Swaps in a minibinder against a molybdopterin biosynthesis protein

The target was a molybdopterin biosynthesis protein from Mycobacteriaceae, possibly just one domain of it.

Target sequence: MVADGNPVGEALHDAVNAGVDVIITSGGTGISPTDTTPEHTVAVLDYVIPGLADAIRRSGLPKVPTSVLSRGVCGVAGRTLIINLPGSPGGVRDGLGVLADVLDHALEQIAGGDHPR

Starting binder: MKLIDRLFIKRKKLEAEGKVFYNEEKGEYQFILEVKGRKGVEKKLIIISDIEEKAEEEPTEEEKEKYRKYLEILIDIGEKVFEILEQ

The predicted pose of the binder on its target:
């Protein structure tokens, strides 16, 4: 259980309850003791999407070999898609590149679309 | 964490409310940005971000200008997300 009263955890919980479509986080995904975003994220998820998180961290390779130290997660809570991105501008850019290929389809699946493209 | 600033931003295709918190454990700012599409865009987005840079609990005007520039970067991220959703 991560600390109560953390604005990250509260924002995640509130946004999921309000039915927002997408939550993007940036930062807090490393291996430092104070990097707690993945734990706050998992606490609200119904299920994880391991392949998406893996694609995001791999998008830094080979130029940023430390990308593999990211503990970021991706997953679904209710109707909300939650994506942890790294804190660096390059990592954010690379992660958004990954999302460009899949985001619309993912949101359609979460909404229960039987007729997606 | 302590809320130290709140900003409201409007652009052509979106509007956003940014909150800035001071995180005592890390000595850093943390940002929460609520983004809504405007006319024709119905998706809602939240961006939560840390800056990995030491921060001051009581920011000077110079420090406020720095984190406000960072908020502009987060808004740019929101615009890119909405562009993806509209394609």
């Amino acid at each position: 259980m991560v600390a109560d009263g953390n604005p990250v955890g509260e924002a995640l919980h509130d946004a999921v309850n309000a039915g927002v479509d997408v939550i993007i986080t940036s930062g807090g995904t490393g291996i430092s003791p104070t990097d707690t975003t993945p734990e706050h994220t998992v606490a609200v998820l119904d299920y994880v999407i391991p392949g998406l998180a893996d694609a995001i961290r791999r998008s830094g390779l080979p130029k940023v070999p430390t990308s593999v130290l990211s503990r970021g997660v991706c997953g679904v809570a209710g109707r909300t898609l939650i994506i942890n991105l790294p804190g660096s501008p390059g990592g954010v850019r690379d992660g958004l590149g990954v999302l460009a290929d899949v985001l619309d389809h993912a949101l359609e699946q979460i909404a229960g679309g039987d007729h997606p493209r | 964490m302590k809320l130290i600033d709140r900003l409201f931003i409007k652009r052509k295709k979106l509007e956003a409310e940014g909150k800035v918190f001071y995180n005592e454990e890390k000595g850093e700012y943390q940002f929460i940005l609520e983004v809504k599409g405007r006319k024709g865009v119905e998706k809602k987005l939240i961006i939560i971000s840390d800056i990995e840079e030491k921060a001051e609990e009581e920011p000077t005007e110079e420090e406020k200008e720095k984190y406000r520039k960072y908020l502009e970067i987060l808004i740019d991220i929101g615009e890119k997300v909405f562009e993806i959703l509209e394609q």

Nothing here was measured; all structures and outcomes were computed predictions.

Round 1 paired p.Lys43Ala with p.Ile47Lys. Put simply, the binder was predicted to stick much less tightly. In its fourth strand, Lys43 had rested against target Asp21 and Ile47 had grazed target Ile24. Neither replacement held a contact, and the binder sat differently. A charge near hydrophobic Ile24 may have been costly, but the swaps were not separated.

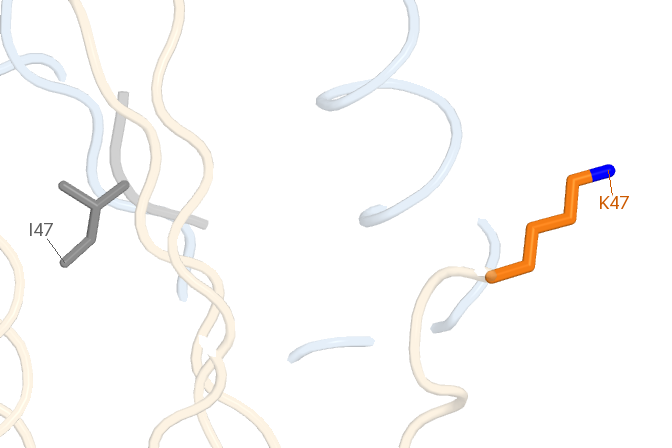
The p.Ile47Lys site, with the old binder overlaid on the new pose, old side chain gray and new orange, and no target residue (blue in close-ups) near enough to draw. These views use one predicted model apiece and draw its polar contacts as dashes; the description keeps to bonds found in a majority of the models.

In round 2, the p.Lys26Asn and p.Leu45Phe variant showed far poorer predicted binding. The binder's loop residue Lys26 had touched target Thr34 and formed a salt bridge with Asp35; neutral Asn did neither. In the fourth strand, Leu45 had lain against target Val22 and Ile24, while Phe reached only Val22.

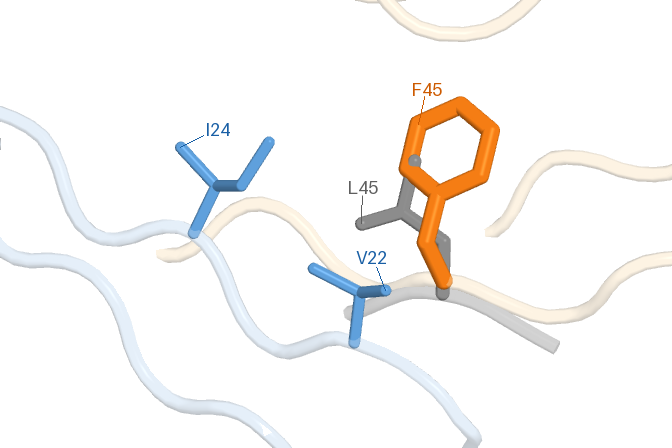
The p.Leu45Phe swap beside target Val22 and Ile24.

With p.Phe21Trp and p.Ile48Ser in round 3, the modelled grip was about the same, and the starting binder remained the running best. Trp gave up Phe21's contact with target Pro7. Ser lost Ile48's contacts with target Ala11 and Leu12 but kept its backbone hydrogen bonds to Ile24 and Ser26, which may have mattered more.

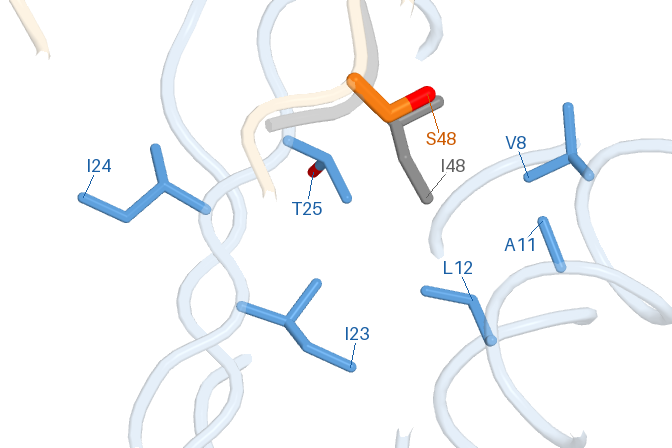
The p.Ile48Ser swap among target Ala11, Leu12, Ile24 and their neighbours.

Round 4's variant, p.Ile46Thr with p.Tyr70Gln, was predicted to bind much more tightly and became the running best. Thr46 kept the backbone hydrogen bonds to target Val22 and Ile24 and the contact with Ala15, shedding Ile's contacts with Val20 and Ile23. In the binder's helix, Gln70 lost Tyr's faint touch on target Ser26. Thr, like Ile, is beta-branched and suits strands, but the contacts did not explain the gain, and neither swap could be credited alone.

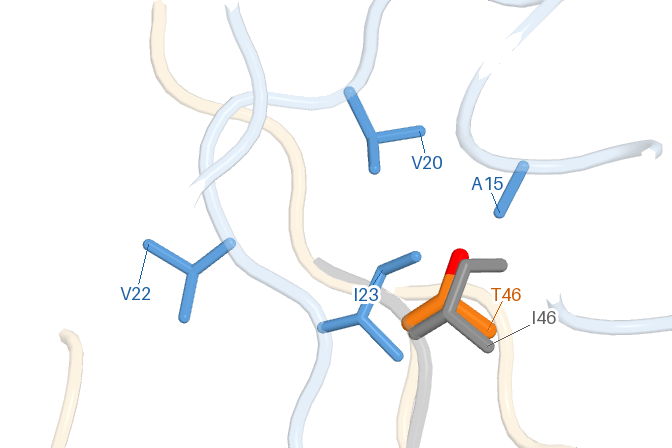
The p.Ile46Thr swap near target Ala15, Val20, Val22 and Ile23.

In round 5, p.Glu25Gln and p.Leu85Lys made the binder stick far less tightly in the prediction. Its loop position 25 had no lasting contact either way. Leu85, in its helix, had met target Leu103, and Lys did not. Losing that hydrophobic pairing was the likelier cause.

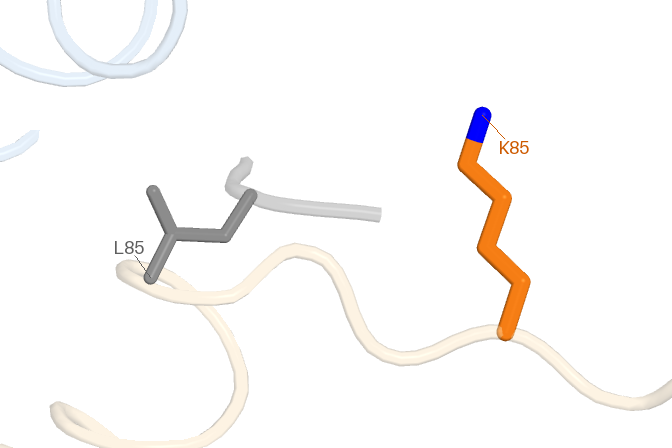
The p.Leu85Lys site, old binder overlaid on the new pose, with no target residue in range.

The p.Leu45Gly variant of round 6 showed much poorer computed binding. Where Leu had covered target Val22 and Ile24, Gly only brushed Val20 and Val22. Binder Lys43 gained hydrogen bonds, but binder Ile32 and Lys44 lost packing. Having no side chain, Gly probably left a hollow and loosened the strand.

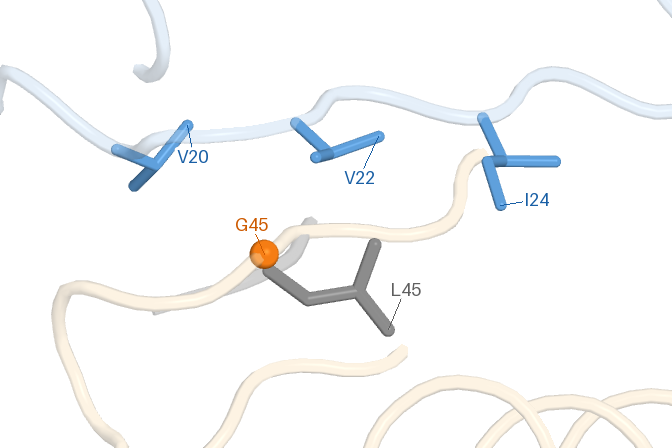
The p.Leu45Gly swap beside target Val20, Val22 and Ile24.

With p.Gln30Lys in round 7, the binder was expected to grip far worse. In its third strand, Gln30 had leaned on target Pro7; Lys met Val8 instead. Both target residues are nonpolar, so a charge may have been poorly accommodated there.

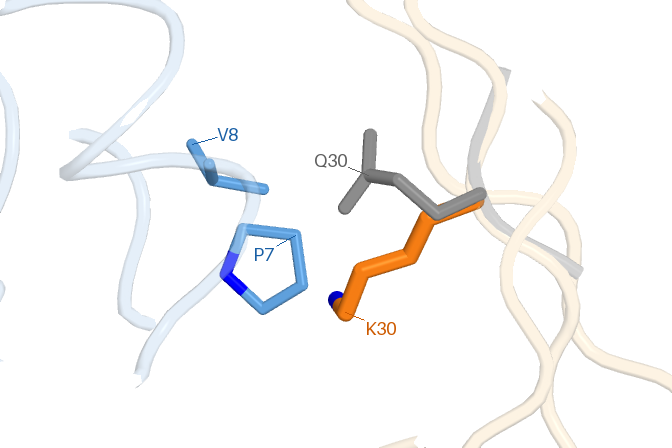
The p.Gln30Lys swap near target Pro7 and Val8.

Round 8 combined p.Lys44Met and p.Ser49Gln, and the variant was predicted to bind much less tightly than the running best. Binder Lys44 had touched target Val20 and hydrogen-bonded through its backbone to Asp21 and Val22, while binder Ser49 had skimmed target Ser26. All of this vanished as the binder changed position. Either swap might have disturbed the strand pairing.

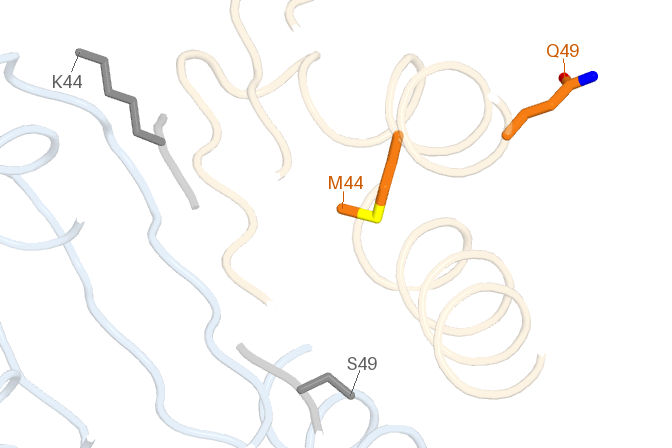
The p.Lys44Met and p.Ser49Gln sites, old binder overlaid on the new pose, with no target residue in range.

Round 9 tried p.Leu45Phe alone, which made the binder stick far less tightly in the model. Again Phe kept target Val22 and lost Ile24, and contacts shifted elsewhere, with the binder's Ile77 leaving target Leu96. This swap could thus have accounted for round 2. The rigid ring apparently fitted worse than Leu, despite being hydrophobic.

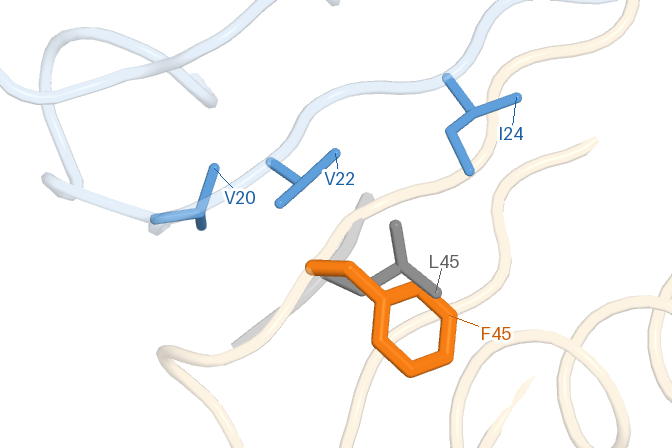
The p.Leu45Phe swap among target Val20, Val22 and Ile24.

In round 10, the p.Gln30Leu variant showed better predicted binding and was carried forward as the running best. Leu stayed against target Pro7, as Gln had, and binder Asp50 gained a contact with target Val8. Together with the Lys result, this suggested that the patch preferred a nonpolar partner.

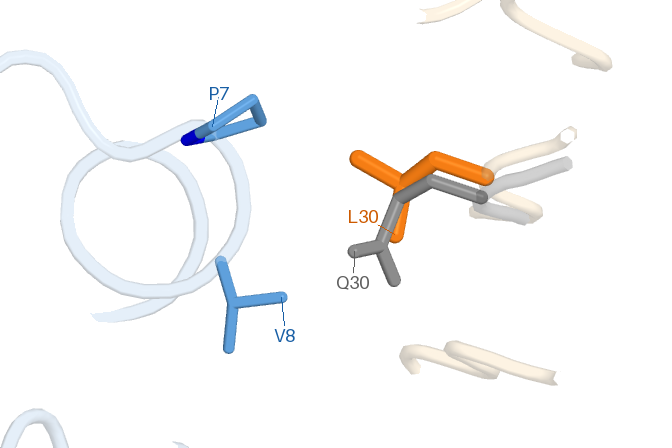
The p.Gln30Leu swap near target Pro7 and Val8.

With p.Lys26Gln in round 11, the computed grip was about the same, and the swap was not kept. By now binder Lys26 lacked its salt bridge and only grazed target Thr34, as did Gln. The charge therefore seemed dispensable in this design.

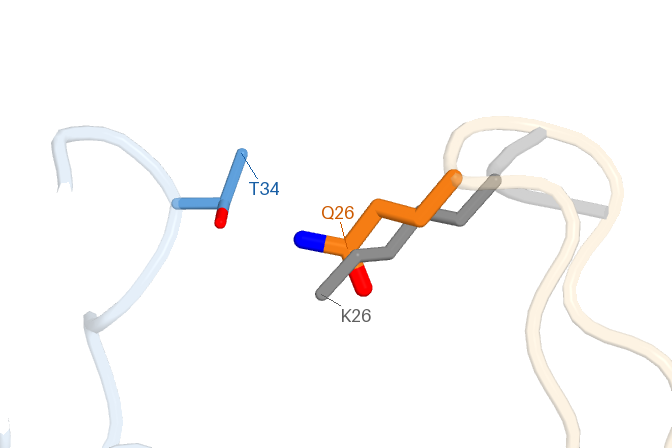
The p.Lys26Gln swap beside target Thr34.

Round 12's variant, p.Gly18Ser with p.Lys44Glu, was predicted to bind less tightly than the running best. Binder position 18 had no stable contact before or after. Glu44 retained Lys's contacts, though binder Asp50 lost its backbone bonding to target Ser26. Repulsion between Glu and target Asp21 was plausible, but Ser18 could also have strained the binder's second strand.

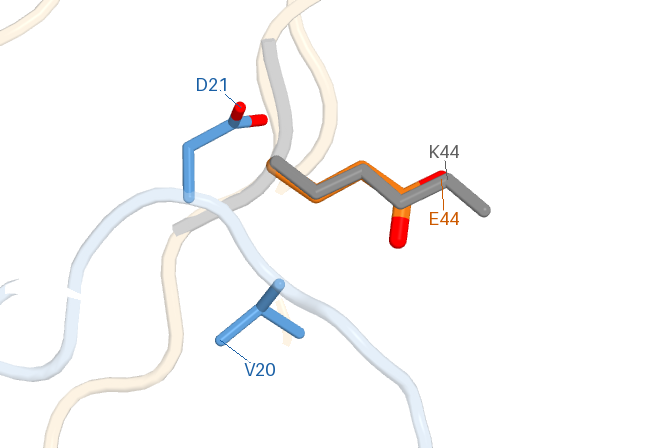
The p.Lys44Glu swap near target Val20 and Asp21.

In round 13, p.Leu45Glu and p.Glu52Gly made the binder stick much less tightly, as modelled. Glu45 lost Leu's hold on target Val22 and Ile24, and the binder settled in another orientation. Gly52 removed a loop charge that had lain near the like-charged target Asp35, but any relief was outweighed, probably by putting an acid against a hydrophobic surface.

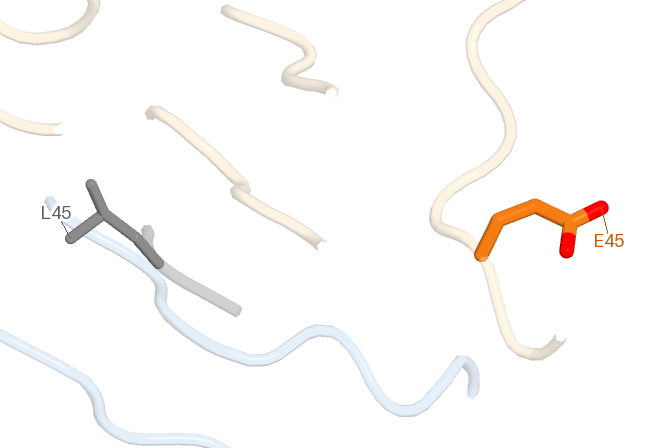
The p.Leu45Glu site, old binder overlaid on the new pose, with no target residue in range.

The p.Ile73Leu variant of round 14 showed essentially unchanged predicted binding and was not retained. Neither isomer at this binder helix position engaged the target consistently. Nearby binder Ile77 picked up target Ile24, with no evident benefit.

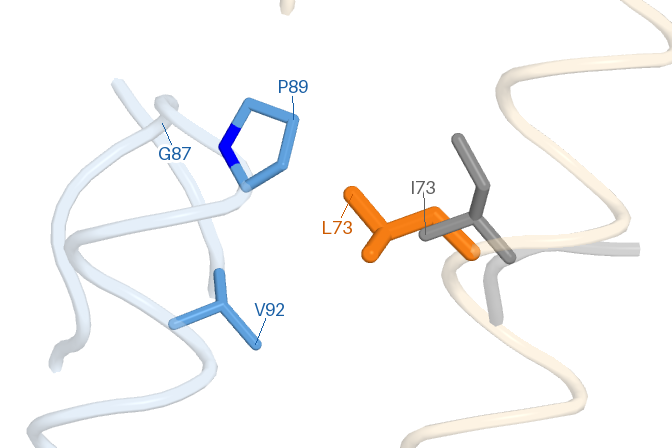
The p.Ile73Leu swap near target Gly87, Pro89 and Val92.

With p.Asn23Tyr and p.Ile47Leu in round 15, the predicted grip was far worse. In the binder's second strand, Tyr lost Asn23's light touch on target Pro7, while Leu47 met target Ile24 just as Ile had. These small changes did not explain the drop, although Leu lacks the beta branch that strands favor.

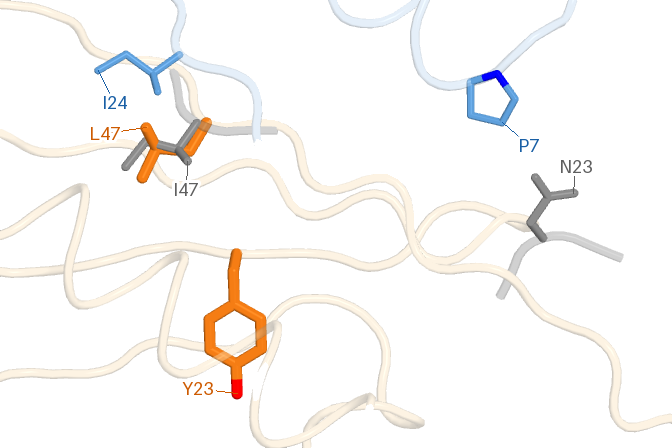
The p.Ile47Leu and p.Asn23Tyr swaps with target Pro7 and Ile24.

Round 16's p.Asn23Asp variant was expected to bind less tightly than the running best. Asp brushed target Pro7 as Asn had. Binder Asp50 lost target Val8, while binder Ser49 gained a hydrogen bond to the backbone of target Ser26. The added charge may have suited the nonpolar patch poorly, though the contacts were inconclusive.

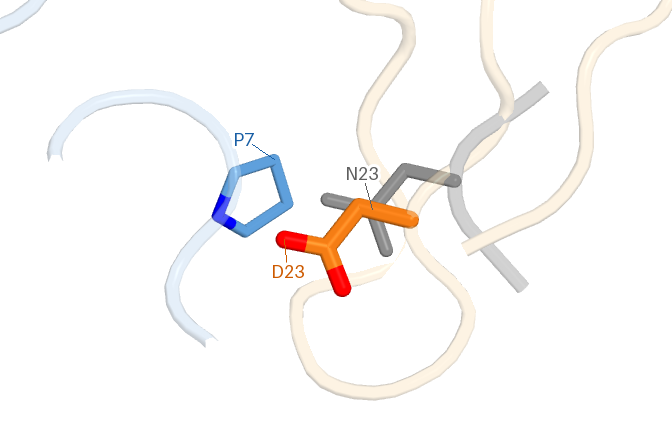
The p.Asn23Asp swap beside target Pro7.

The best design overall came from round 10 and carried p.Gln30Leu, p.Ile46Thr and p.Tyr70Gln. It was predicted to bind far better than the starting binder, with a confidently modelled interface.

Final binder: MKLIDRLFIKRKKLEAEGKVFYNEEKGEYLFILEVKGRKGVEKKLTIISDIEEKAEEEPTEEEKEKYRKQLEILIDIGEKVFEILEQ

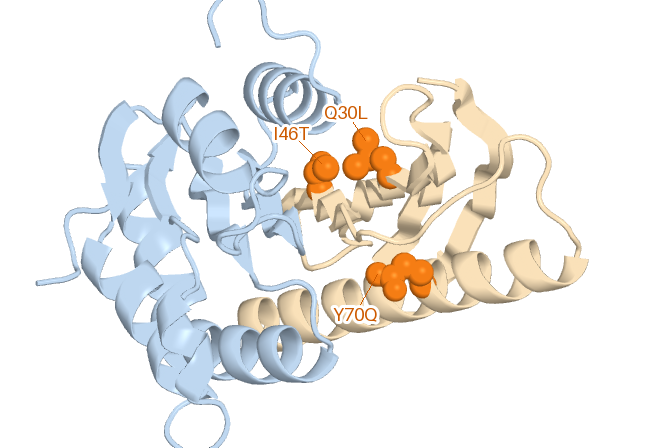
The final complex, target pale blue and binder pale orange, with side chains that differ from the start as orange spheres.

The predictions favored a binder strand running alongside the target's, with the backbones of binder positions 44, 46, 48 and 50 bonded to target Asp21, Val22, Ile24 and Ser26. Large hydrophobic side chains seemed unnecessary at 46 and 48, where Thr and Ser were accommodated. Binder position 45 was more exacting, favoring Leu against target Val22 and Ile24 over Phe, Gly or Glu. At binder position 30, nonpolar Leu suited target Pro7 best. The binder's helix laid Ile77, Lys80, Ile84 and Leu85 along target Val92, Leu96, Ala100 and Leu103, although only Leu85 among these was varied.

The predictions also favored keeping binder Asn23 and, less certainly because their swaps came in pairs, Lys44, Ile47 and Leu85. Above all, they argued against new charges facing the target's hydrophobic patches, and against either emptying position 45 or filling it with a ring.